Interviewer: The target is an ArsR family transcriptional regulator from Deinococcales, possibly just one domain of it.

Target sequence: MITLTVPSVLDQLKALAQDTRYDLVRHLAQGEHCVCDLEALLNLPQSKVSYHLNILKEAGLVTSEQRGKNMYYALSREPFFRLGGQLLLDLFPELPPLTHQSKSVC

Starting minibinder: SNSSSSAEAEKAARLGAQALKDFLRFNPGASDEEILAEMLAMVEELDEPAEWEEMVRKFVEILEERGLEAVARRLLRRVAEMRS

Folding the sequences together gives this model.
Amino acid sequence: MITLTVPSVLDQLKALAQDTRYDLVRHLAQGEHCVCDLEALLNLPQSKVSYHLNILKEAGLVTSEQRGKNMYYALSREPFFRLGGQLLLDLFPELPPLTHQSKSVC
Amino acid sequence: SNSSSSAEAEKAARLGAQALKDFLRFNPGASDEEILAEMLAMVEELDEPAEWEEMVRKFVEILEERGLEAVARRLLRRVAEMRS
Repeated sequence: MITLTVPSVLDQLKALAQDTRYDLVRHLAQGEHCVCDLEALLNLPQSKVSYHLNILKEAGLVTSEQRGKNMYYALSREPFFRLGGQLLLDLFPELPPLTHQSKSVC
Repeated sequence: SNSSSSAEAEKAARLGAQALKDFLRFNPGASDEEILAEMLAMVEELDEPAEWEEMVRKFVEILEERGLEAVARRLLRRVAEMRS
């Protein structure tokens, strides 16, 4: 049961397919933020923001770091750059073969 | 959404529980009303009443561990009203 699951393209799309989570990603694309900044930017309760950030984090789309009394979140950029390509490979497997899918970024 | 599965309900409940624990840690002076409002905001994100029960159960456990039984009772009352 517990293997370290790698989030699928579908898992990442599901994580992004919600208004609050998309707004969070848009703000984090501009730079890292603490939870309090995101509360103010979205005008939402802390727990709701944290709940959605945890969904994004579990999908591998954000990272977090505690700095003193604050938790900071940052976008994981690489998954977003790969997302379109991974979708295309899922839909059109006859496109150029990937020589090293387990380690290649390209 | 096709999130009626038990596995998705457990995931939402686990993530909600973590968010509640974080809220309590970062806001030790929060009033009972503020704590209640935070939990209800998270329940609001759930589509199915079965998902509510899983998350609320975890919230009650957390509240009772911290001596917040009155808040737990208020939560249960408010969720029951939402289901009617």

Designer: Every structure and every verdict on binding here comes from prediction, not measurement.

Interviewer: What happens with phenylalanine in place of Glu8, in the binder's first helix?

Designer: It scores below the starting design, which stays our reference. Glu8 only grazes the target's Lys14, and the candidate has no reliable placement. Losing a negative charge near that lysine may be the cost.

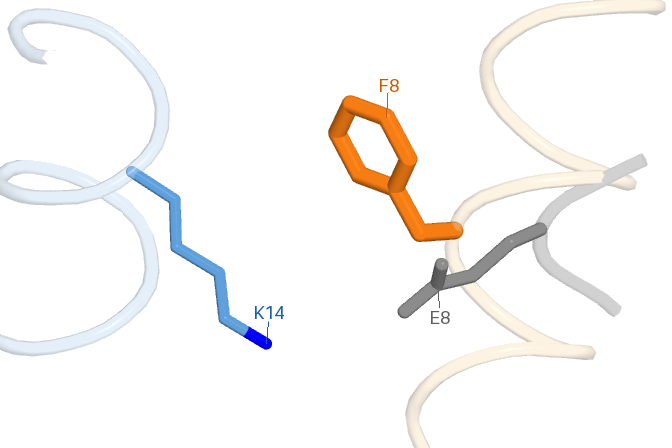
Phenylalanine in place of Glu8 near Lys14, with the old side chain gray, the new one orange and target residues blue. Throughout, dashed lines are the polar contacts of just the one model drawn; the description keeps to bonds found in a majority of the models.

Interviewer: And serine in place of Phe23, further along that helix?

Designer: Predicted binding is far weaker. Phe23 rests against the target's Gln46, and with serine the binding mode becomes uncertain. So small a side chain probably cannot replace the ring's packing surface.

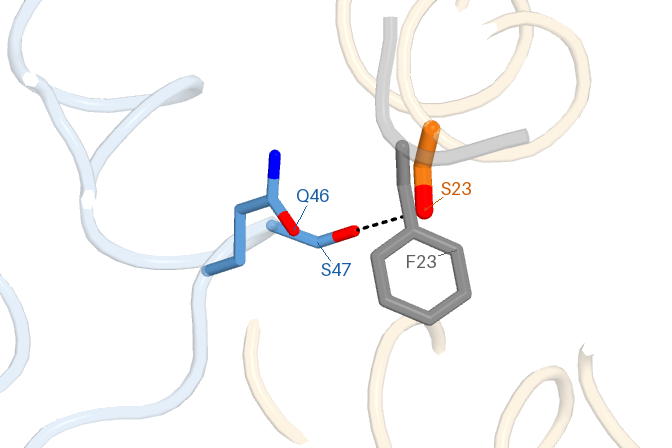
Serine in place of Phe23, with the target's Gln46 and Ser47.

Interviewer: What about histidine in place of Phe26, in the first helix, with valine in place of Glu44, in the second?

Designer: That candidate ranks worse. In the reference, Phe26 lies against the target's Lys69, and Glu44 forms a salt bridge with its Lys48. Valine cannot keep that charge pair, but without a dependable structure I cannot apportion the blame.

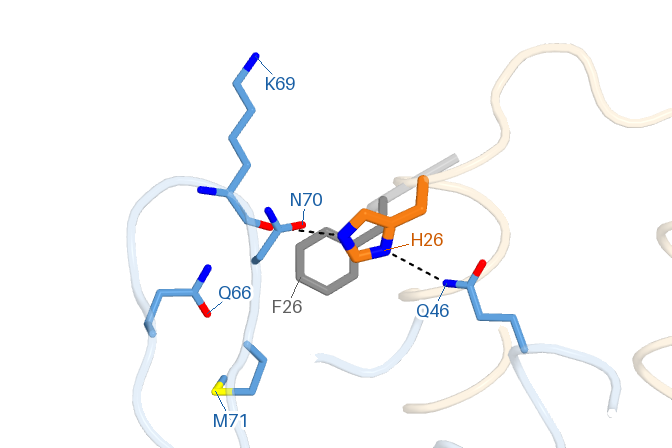
Histidine in place of Phe26, with the target's Gln46, Lys69 and Met71.

Interviewer: Suppose we put arginine in place of Lys11 and glutamate in place of Phe26, both in the first helix?

Designer: Predicted affinity is essentially unchanged, so neither is kept. Arg11 makes a salt bridge with the target's Glu58, which lysine hardly reached. Glu26 trades packing on the target's Lys69 for a hydrogen bond to its Gln46, while the binder's Glu45 stops packing on target Tyr51. Gains and losses may cancel.

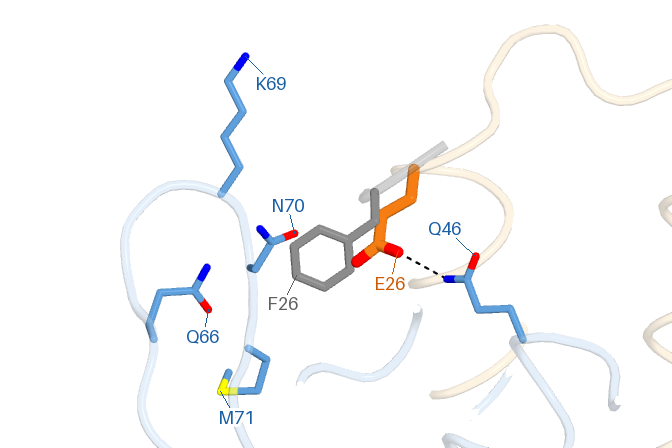
Glutamate in place of Phe26, with the target's Gln46, Lys69 and Met71.

Interviewer: How about tyrosine in place of Ala12, in the first helix, and glutamine in place of Glu45, in the second?

Designer: This scores far below the reference and cannot be placed with confidence. Glu45 hydrogen-bonds to the target's Gln18 and His52, packs against Lys48, Tyr51 and His52, and pairs with Lys48's charge. Glutamine removes that charge pairing, while tyrosine could crowd the target's Tyr51, which Ala12 just brushes. Either might be responsible.

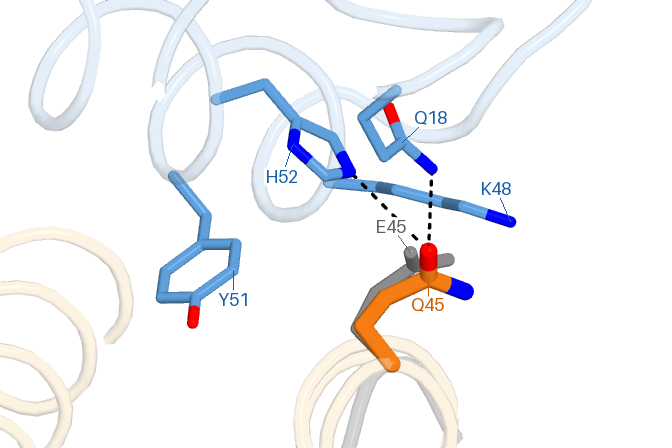
Glutamine in place of Glu45, with the target's Gln18, Lys48, Tyr51 and His52.

Interviewer: What does serine in place of Leu15 do, midway along the first helix?

Designer: It is predicted to bind more tightly and becomes the reference. Leucine lay against the target's Tyr51, Asn54 and Ile55. Serine keeps the Tyr51 contact and adds a backbone hydrogen bond to Asn54, against which the binder's Gln18 now packs too. My inference is that a smaller side chain lets the helix settle closer.

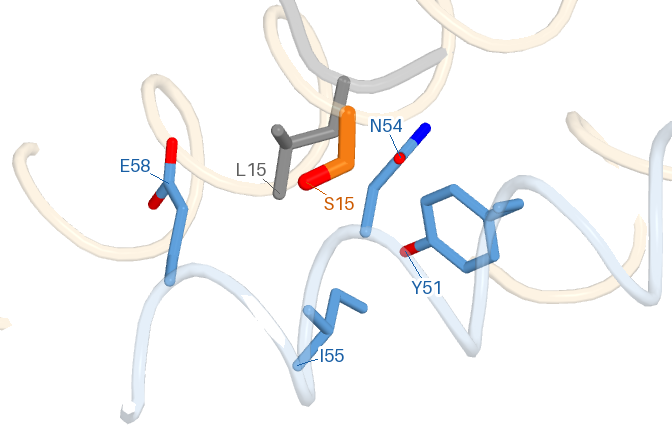
Serine in place of Leu15, with the target's Tyr51, Asn54, Ile55 and Glu58.

Interviewer: Next, methionine in place of Lys11 and aspartate in place of Phe26?

Designer: Predicted affinity increases, and both carry forward. Lys11, which by now pairs with the target's Asp11, gives way to methionine packing on target Glu58. Phe26 lay against the target's Gln66, Lys69 and Met71; aspartate instead hydrogen-bonds to Gln46. The binder's Arg25 also loses its hydrogen bond to Gln66. That patch seems dispensable, though neither substitution can take sole credit.

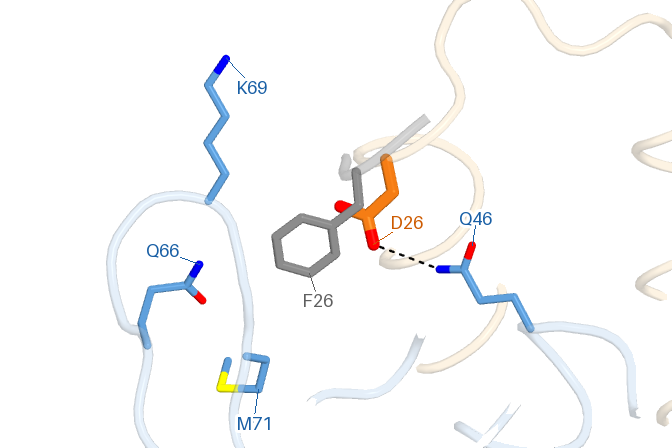
Aspartate in place of Phe26, with the target's Gln46, Gln66, Lys69 and Met71.

Interviewer: And asparagine in place of Ser15, with phenylalanine in place of Asp26?

Designer: The pair ranks worse. Asn15 keeps serine's contacts, packs on the target's Asn54 and Ile55, and hydrogen-bonds to Glu58. Phe26 returns to the target's Lys69 and Met71, and the binder's Arg25 regains Gln66. However, the bond from position 26 to target Gln46 goes, as does Met11's packing on target Glu58. Added contacts need not mean a better fit.

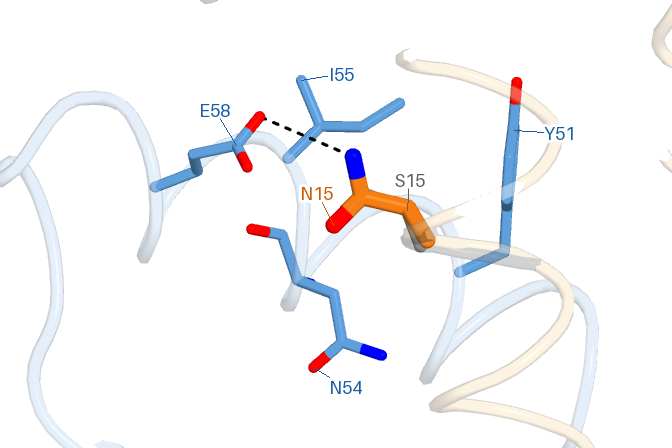
Asparagine in place of Ser15, with the target's Tyr51, Asn54, Ile55 and Glu58.

Interviewer: What of glutamate in place of Met11, with histidine in place of Met42 in the second helix?

Designer: Predicted affinity decreases sharply, and no trustworthy arrangement emerges. Met11 packed on the target's Glu58, which another glutamate could repel. Met42 packed on the target's Ser47 and Tyr51, where a rigid, polar ring may fit less well than flexible methionine.

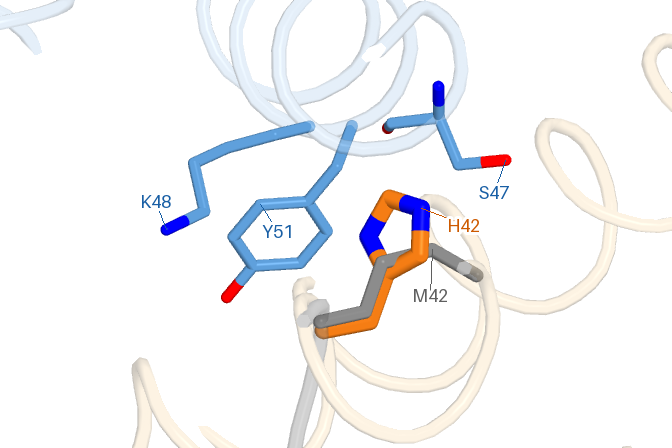
Histidine in place of Met42, overlaid on the earlier design's pose, with the target's Ser47, Lys48 and Tyr51.

Interviewer: How does lysine in place of Met11 fare with aspartate in place of Glu38, in the second helix?

Designer: It is predicted to bind much more weakly. Lysine swaps packing on the target's Glu58 for a salt bridge to its Asp11, and the binder's Ala12 loses contact with target Tyr51. Asp38 still packs on and hydrogen-bonds to target Ser47, but misses its backbone. Glutamate's extra reach may matter, though both substitutions could contribute.

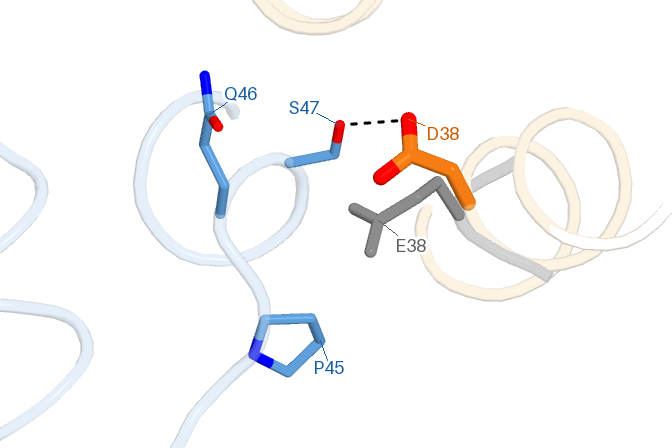
Aspartate in place of Glu38, with the target's Pro45, Gln46 and Ser47.

Interviewer: What about tryptophan in place of Ala41 and valine in place of Glu45, both in the second helix?

Designer: The candidate ranks far worse, with its position unresolved. Ala41 only skims the target's Lys48, and tryptophan may be too bulky there. Valine cannot supply Glu45's salt bridge to Lys48 or its hydrogen bonds to the target's Gln18 and His52.

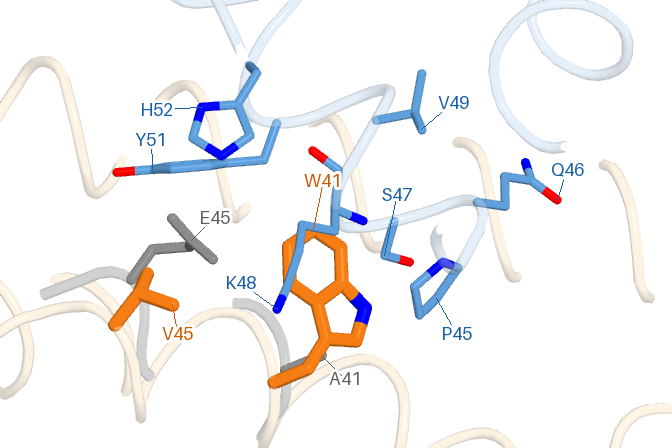
Valine in place of Glu45 and tryptophan in place of Ala41, overlaid on the earlier design's pose, with the target's Pro45, Lys48, Tyr51 and His52.

Interviewer: And arginine in place of Gly16, in the first helix, with isoleucine in place of Leu46, in the loop after the second?

Designer: Predicted binding is much weaker. Both original residues lightly touch the target's Tyr51. Arginine may not fit where glycine sat, but the modelled complex is too uncertain to confirm that or to clear isoleucine.

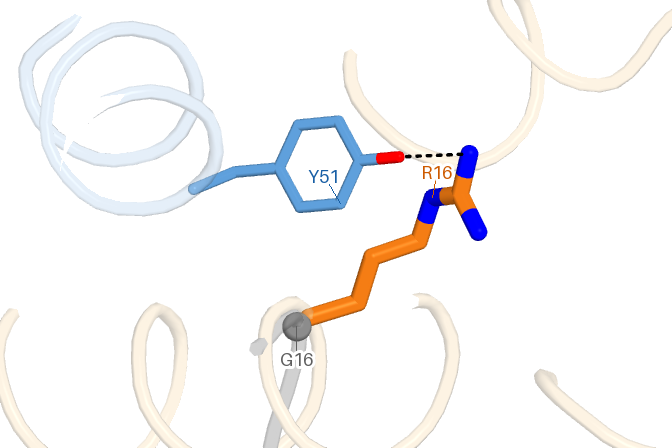
Arginine in place of Gly16, with the target's Tyr51.

Interviewer: What about glutamine in place of Ser15, alone?

Designer: It scores far below the reference. Serine packs on the target's Tyr51 and makes the backbone hydrogen bond to Asn54; glutamine yields no credible placement. That fits a preference for small residues, although leucine was accommodated, so burying a long polar side chain may add a penalty.

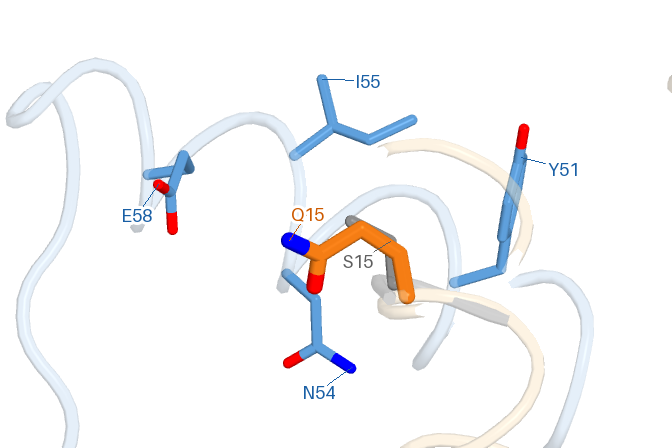
Glutamine in place of Ser15, with the target's Tyr51, Asn54, Ile55 and Glu58.

Interviewer: Then histidine in place of Ala37 and aspartate in place of Glu45, both in the second helix?

Designer: Predicted binding is stronger, making this the reference. His37 just grazes the target's Pro45, whereas alanine had no consistent contact. Asp45 keeps the salt bridge to target Lys48 and the hydrogen bond to His52, but lets go of the target's Gln18 and Tyr51. Lys48 also gains a salt bridge from the binder's Glu44, plus packing and a backbone hydrogen bond from Ala41, while the binder's Gln18 leaves target Asn54. The shorter acid may draw this helix toward Lys48, though histidine could contribute.

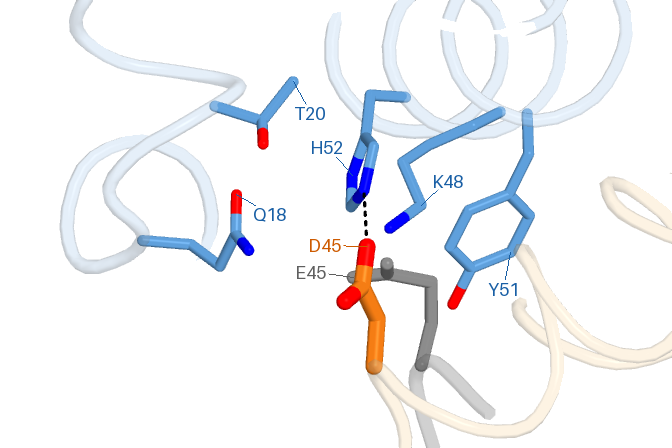
Aspartate in place of Glu45, with the target's Gln18, Lys48, Tyr51 and His52.

Interviewer: What follows from arginine in place of Glu38 and glycine in place of Asp45?

Designer: A large decrease in predicted affinity, with no convincing bound structure. Glu38 hydrogen-bonded to the target's Ser47, and Asp45 held its Lys48 and His52. Removing both acids and adding a positive charge probably suits this patch poorly.

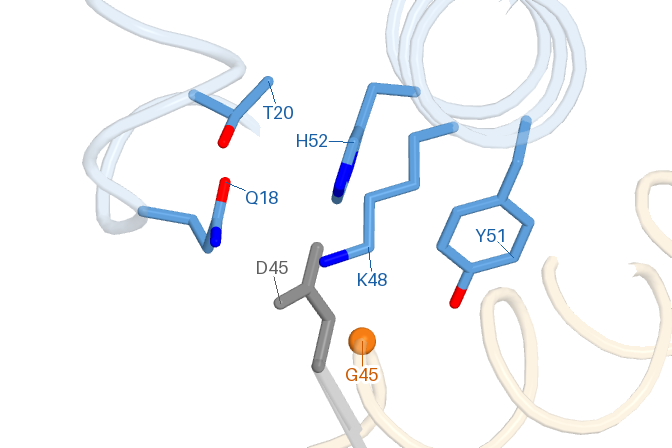
Glycine in place of Asp45, with the target's Gln18, Lys48, Tyr51 and His52.

Interviewer: And asparagine in place of Glu8?

Designer: It ranks worse. In this reference, Glu8 forms a salt bridge with the target's Lys14, which the shorter, neutral asparagine scarcely reaches. Together with the phenylalanine result, that suggests the negative charge is useful.

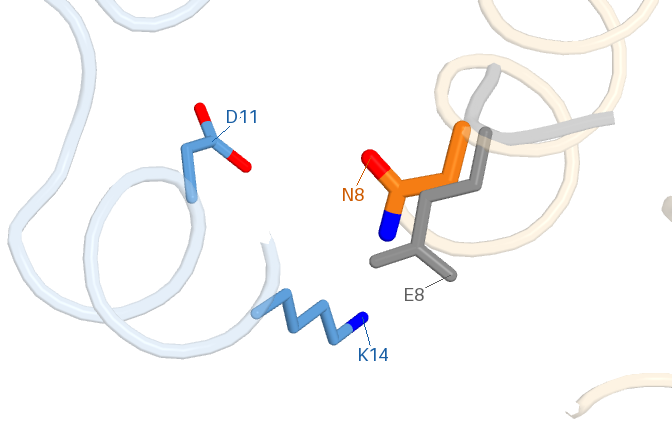
Asparagine in place of Glu8, with the target's Asp11 and Lys14.

Interviewer: How about glutamate in place of the binder's Gln18, in the first helix, and arginine in place of Ala70, in the fourth?

Designer: The candidate scores about level with the reference, which stays. Either residue at position 18 only brushes the target's Asn54, and neither at position 70 makes lasting contact, so the new charges seem to have little to act on.

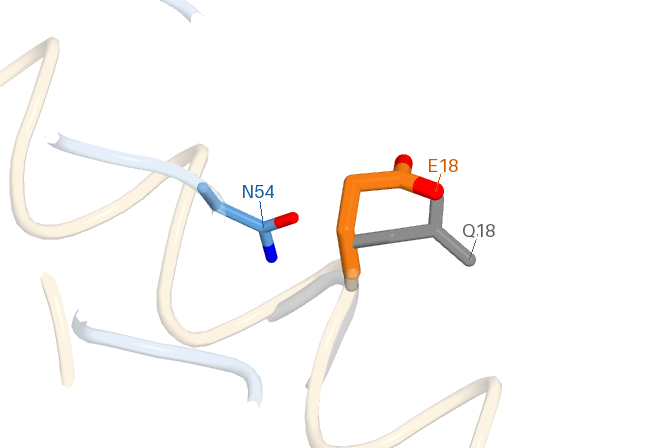
Glutamate in place of the binder's Gln18, with the target's Asn54.

Interviewer: What about glutamine in place of Glu38, with glutamate in place of Asp45?

Designer: That is predicted to bind more weakly. Gln38 maintains the hydrogen bonding to the target's Ser47, and Glu45 recovers the target's Gln18 and Tyr51. But the binder's Ala41 loses its hold on target Lys48, and Met11 slips off target Glu58. This is consistent with aspartate seating the helix better, though the lost charge at position 38 could also matter.

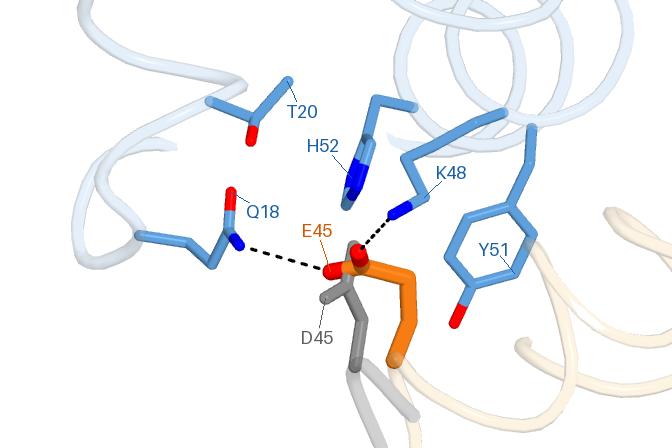
Glutamate in place of Asp45, with the target's Gln18, Lys48, Tyr51 and His52.

Interviewer: And valine in place of Ala12, with valine in place of Leu46?

Designer: This scores above the reference, and both are kept. Val12 packs on the target's Tyr51, as alanine did, and Val46 now packs on a ring that leucine hardly touched. Compact, branched side chains may fit around it more snugly, but I cannot separate their effects.

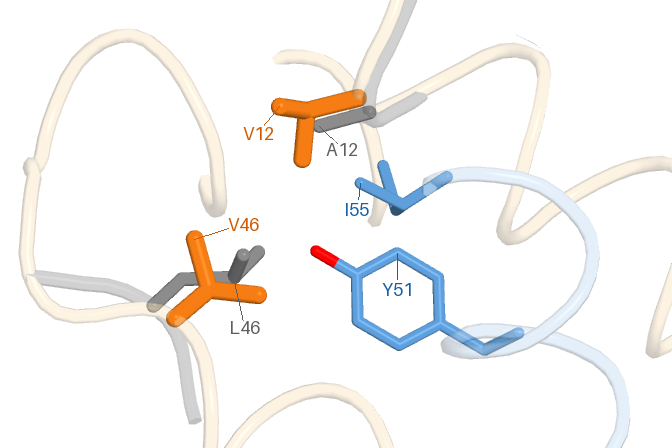
Valine in place of both Ala12 and Leu46, with the target's Tyr51 and Ile55.

Interviewer: Which design comes out best overall?

Designer: That one, carrying Met11, Val12, Ser15, Asp26, His37, Asp45 and Val46. It ranks far better than the start, and its interface is predicted with confidence.

Final sequence: SNSSSSAEAEMVARSGAQALKDFLRDNPGASDEEILHEMLAMVEDVDEPAEWEEMVRKFVEILEERGLEAVARRLLRRVAEMRS

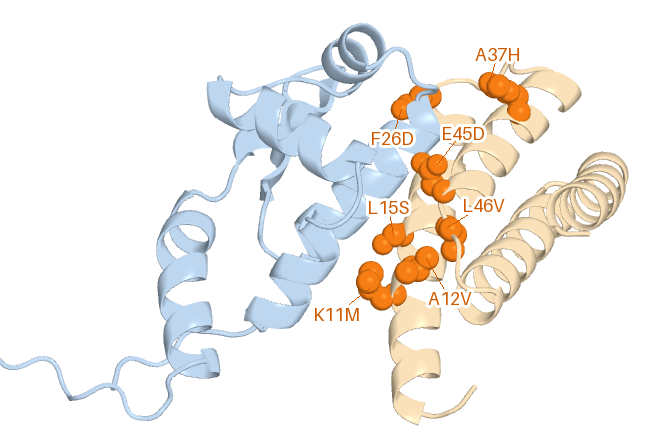
The whole final complex, with the target pale blue, the binder pale orange and side chains that differ from the start as orange spheres.

Interviewer: So what does this target want from a binder?

Designer: The predictions favor close packing around the target's Tyr51, supplied by the binder's Val12, Ala19, Met42, Val46 and Met55. Small Ser15 joins them and makes a backbone hydrogen bond to target Asn54.

Around that center, they favor polar partners of suitable length: Glu38 for the target's Ser47, Glu44 and short Asp45 for its Lys48, with Asp45 also reaching His52, and Glu8 for its Lys14. The target's Gln46 takes packing from Phe23 and hydrogen bonds from Asp26 and Asn27. Its Glu58 takes packing from Met11 and a salt bridge from Arg14.

The clearest things to avoid, from single substitutions, are shrinking Phe23 to serine, putting glutamine at binder position 15 and removing Glu8's charge. Paired substitutions add less certain warnings against bulk at binder positions 12, 16 and 41, replacing Glu38 or Met42, and losing the acid at position 45.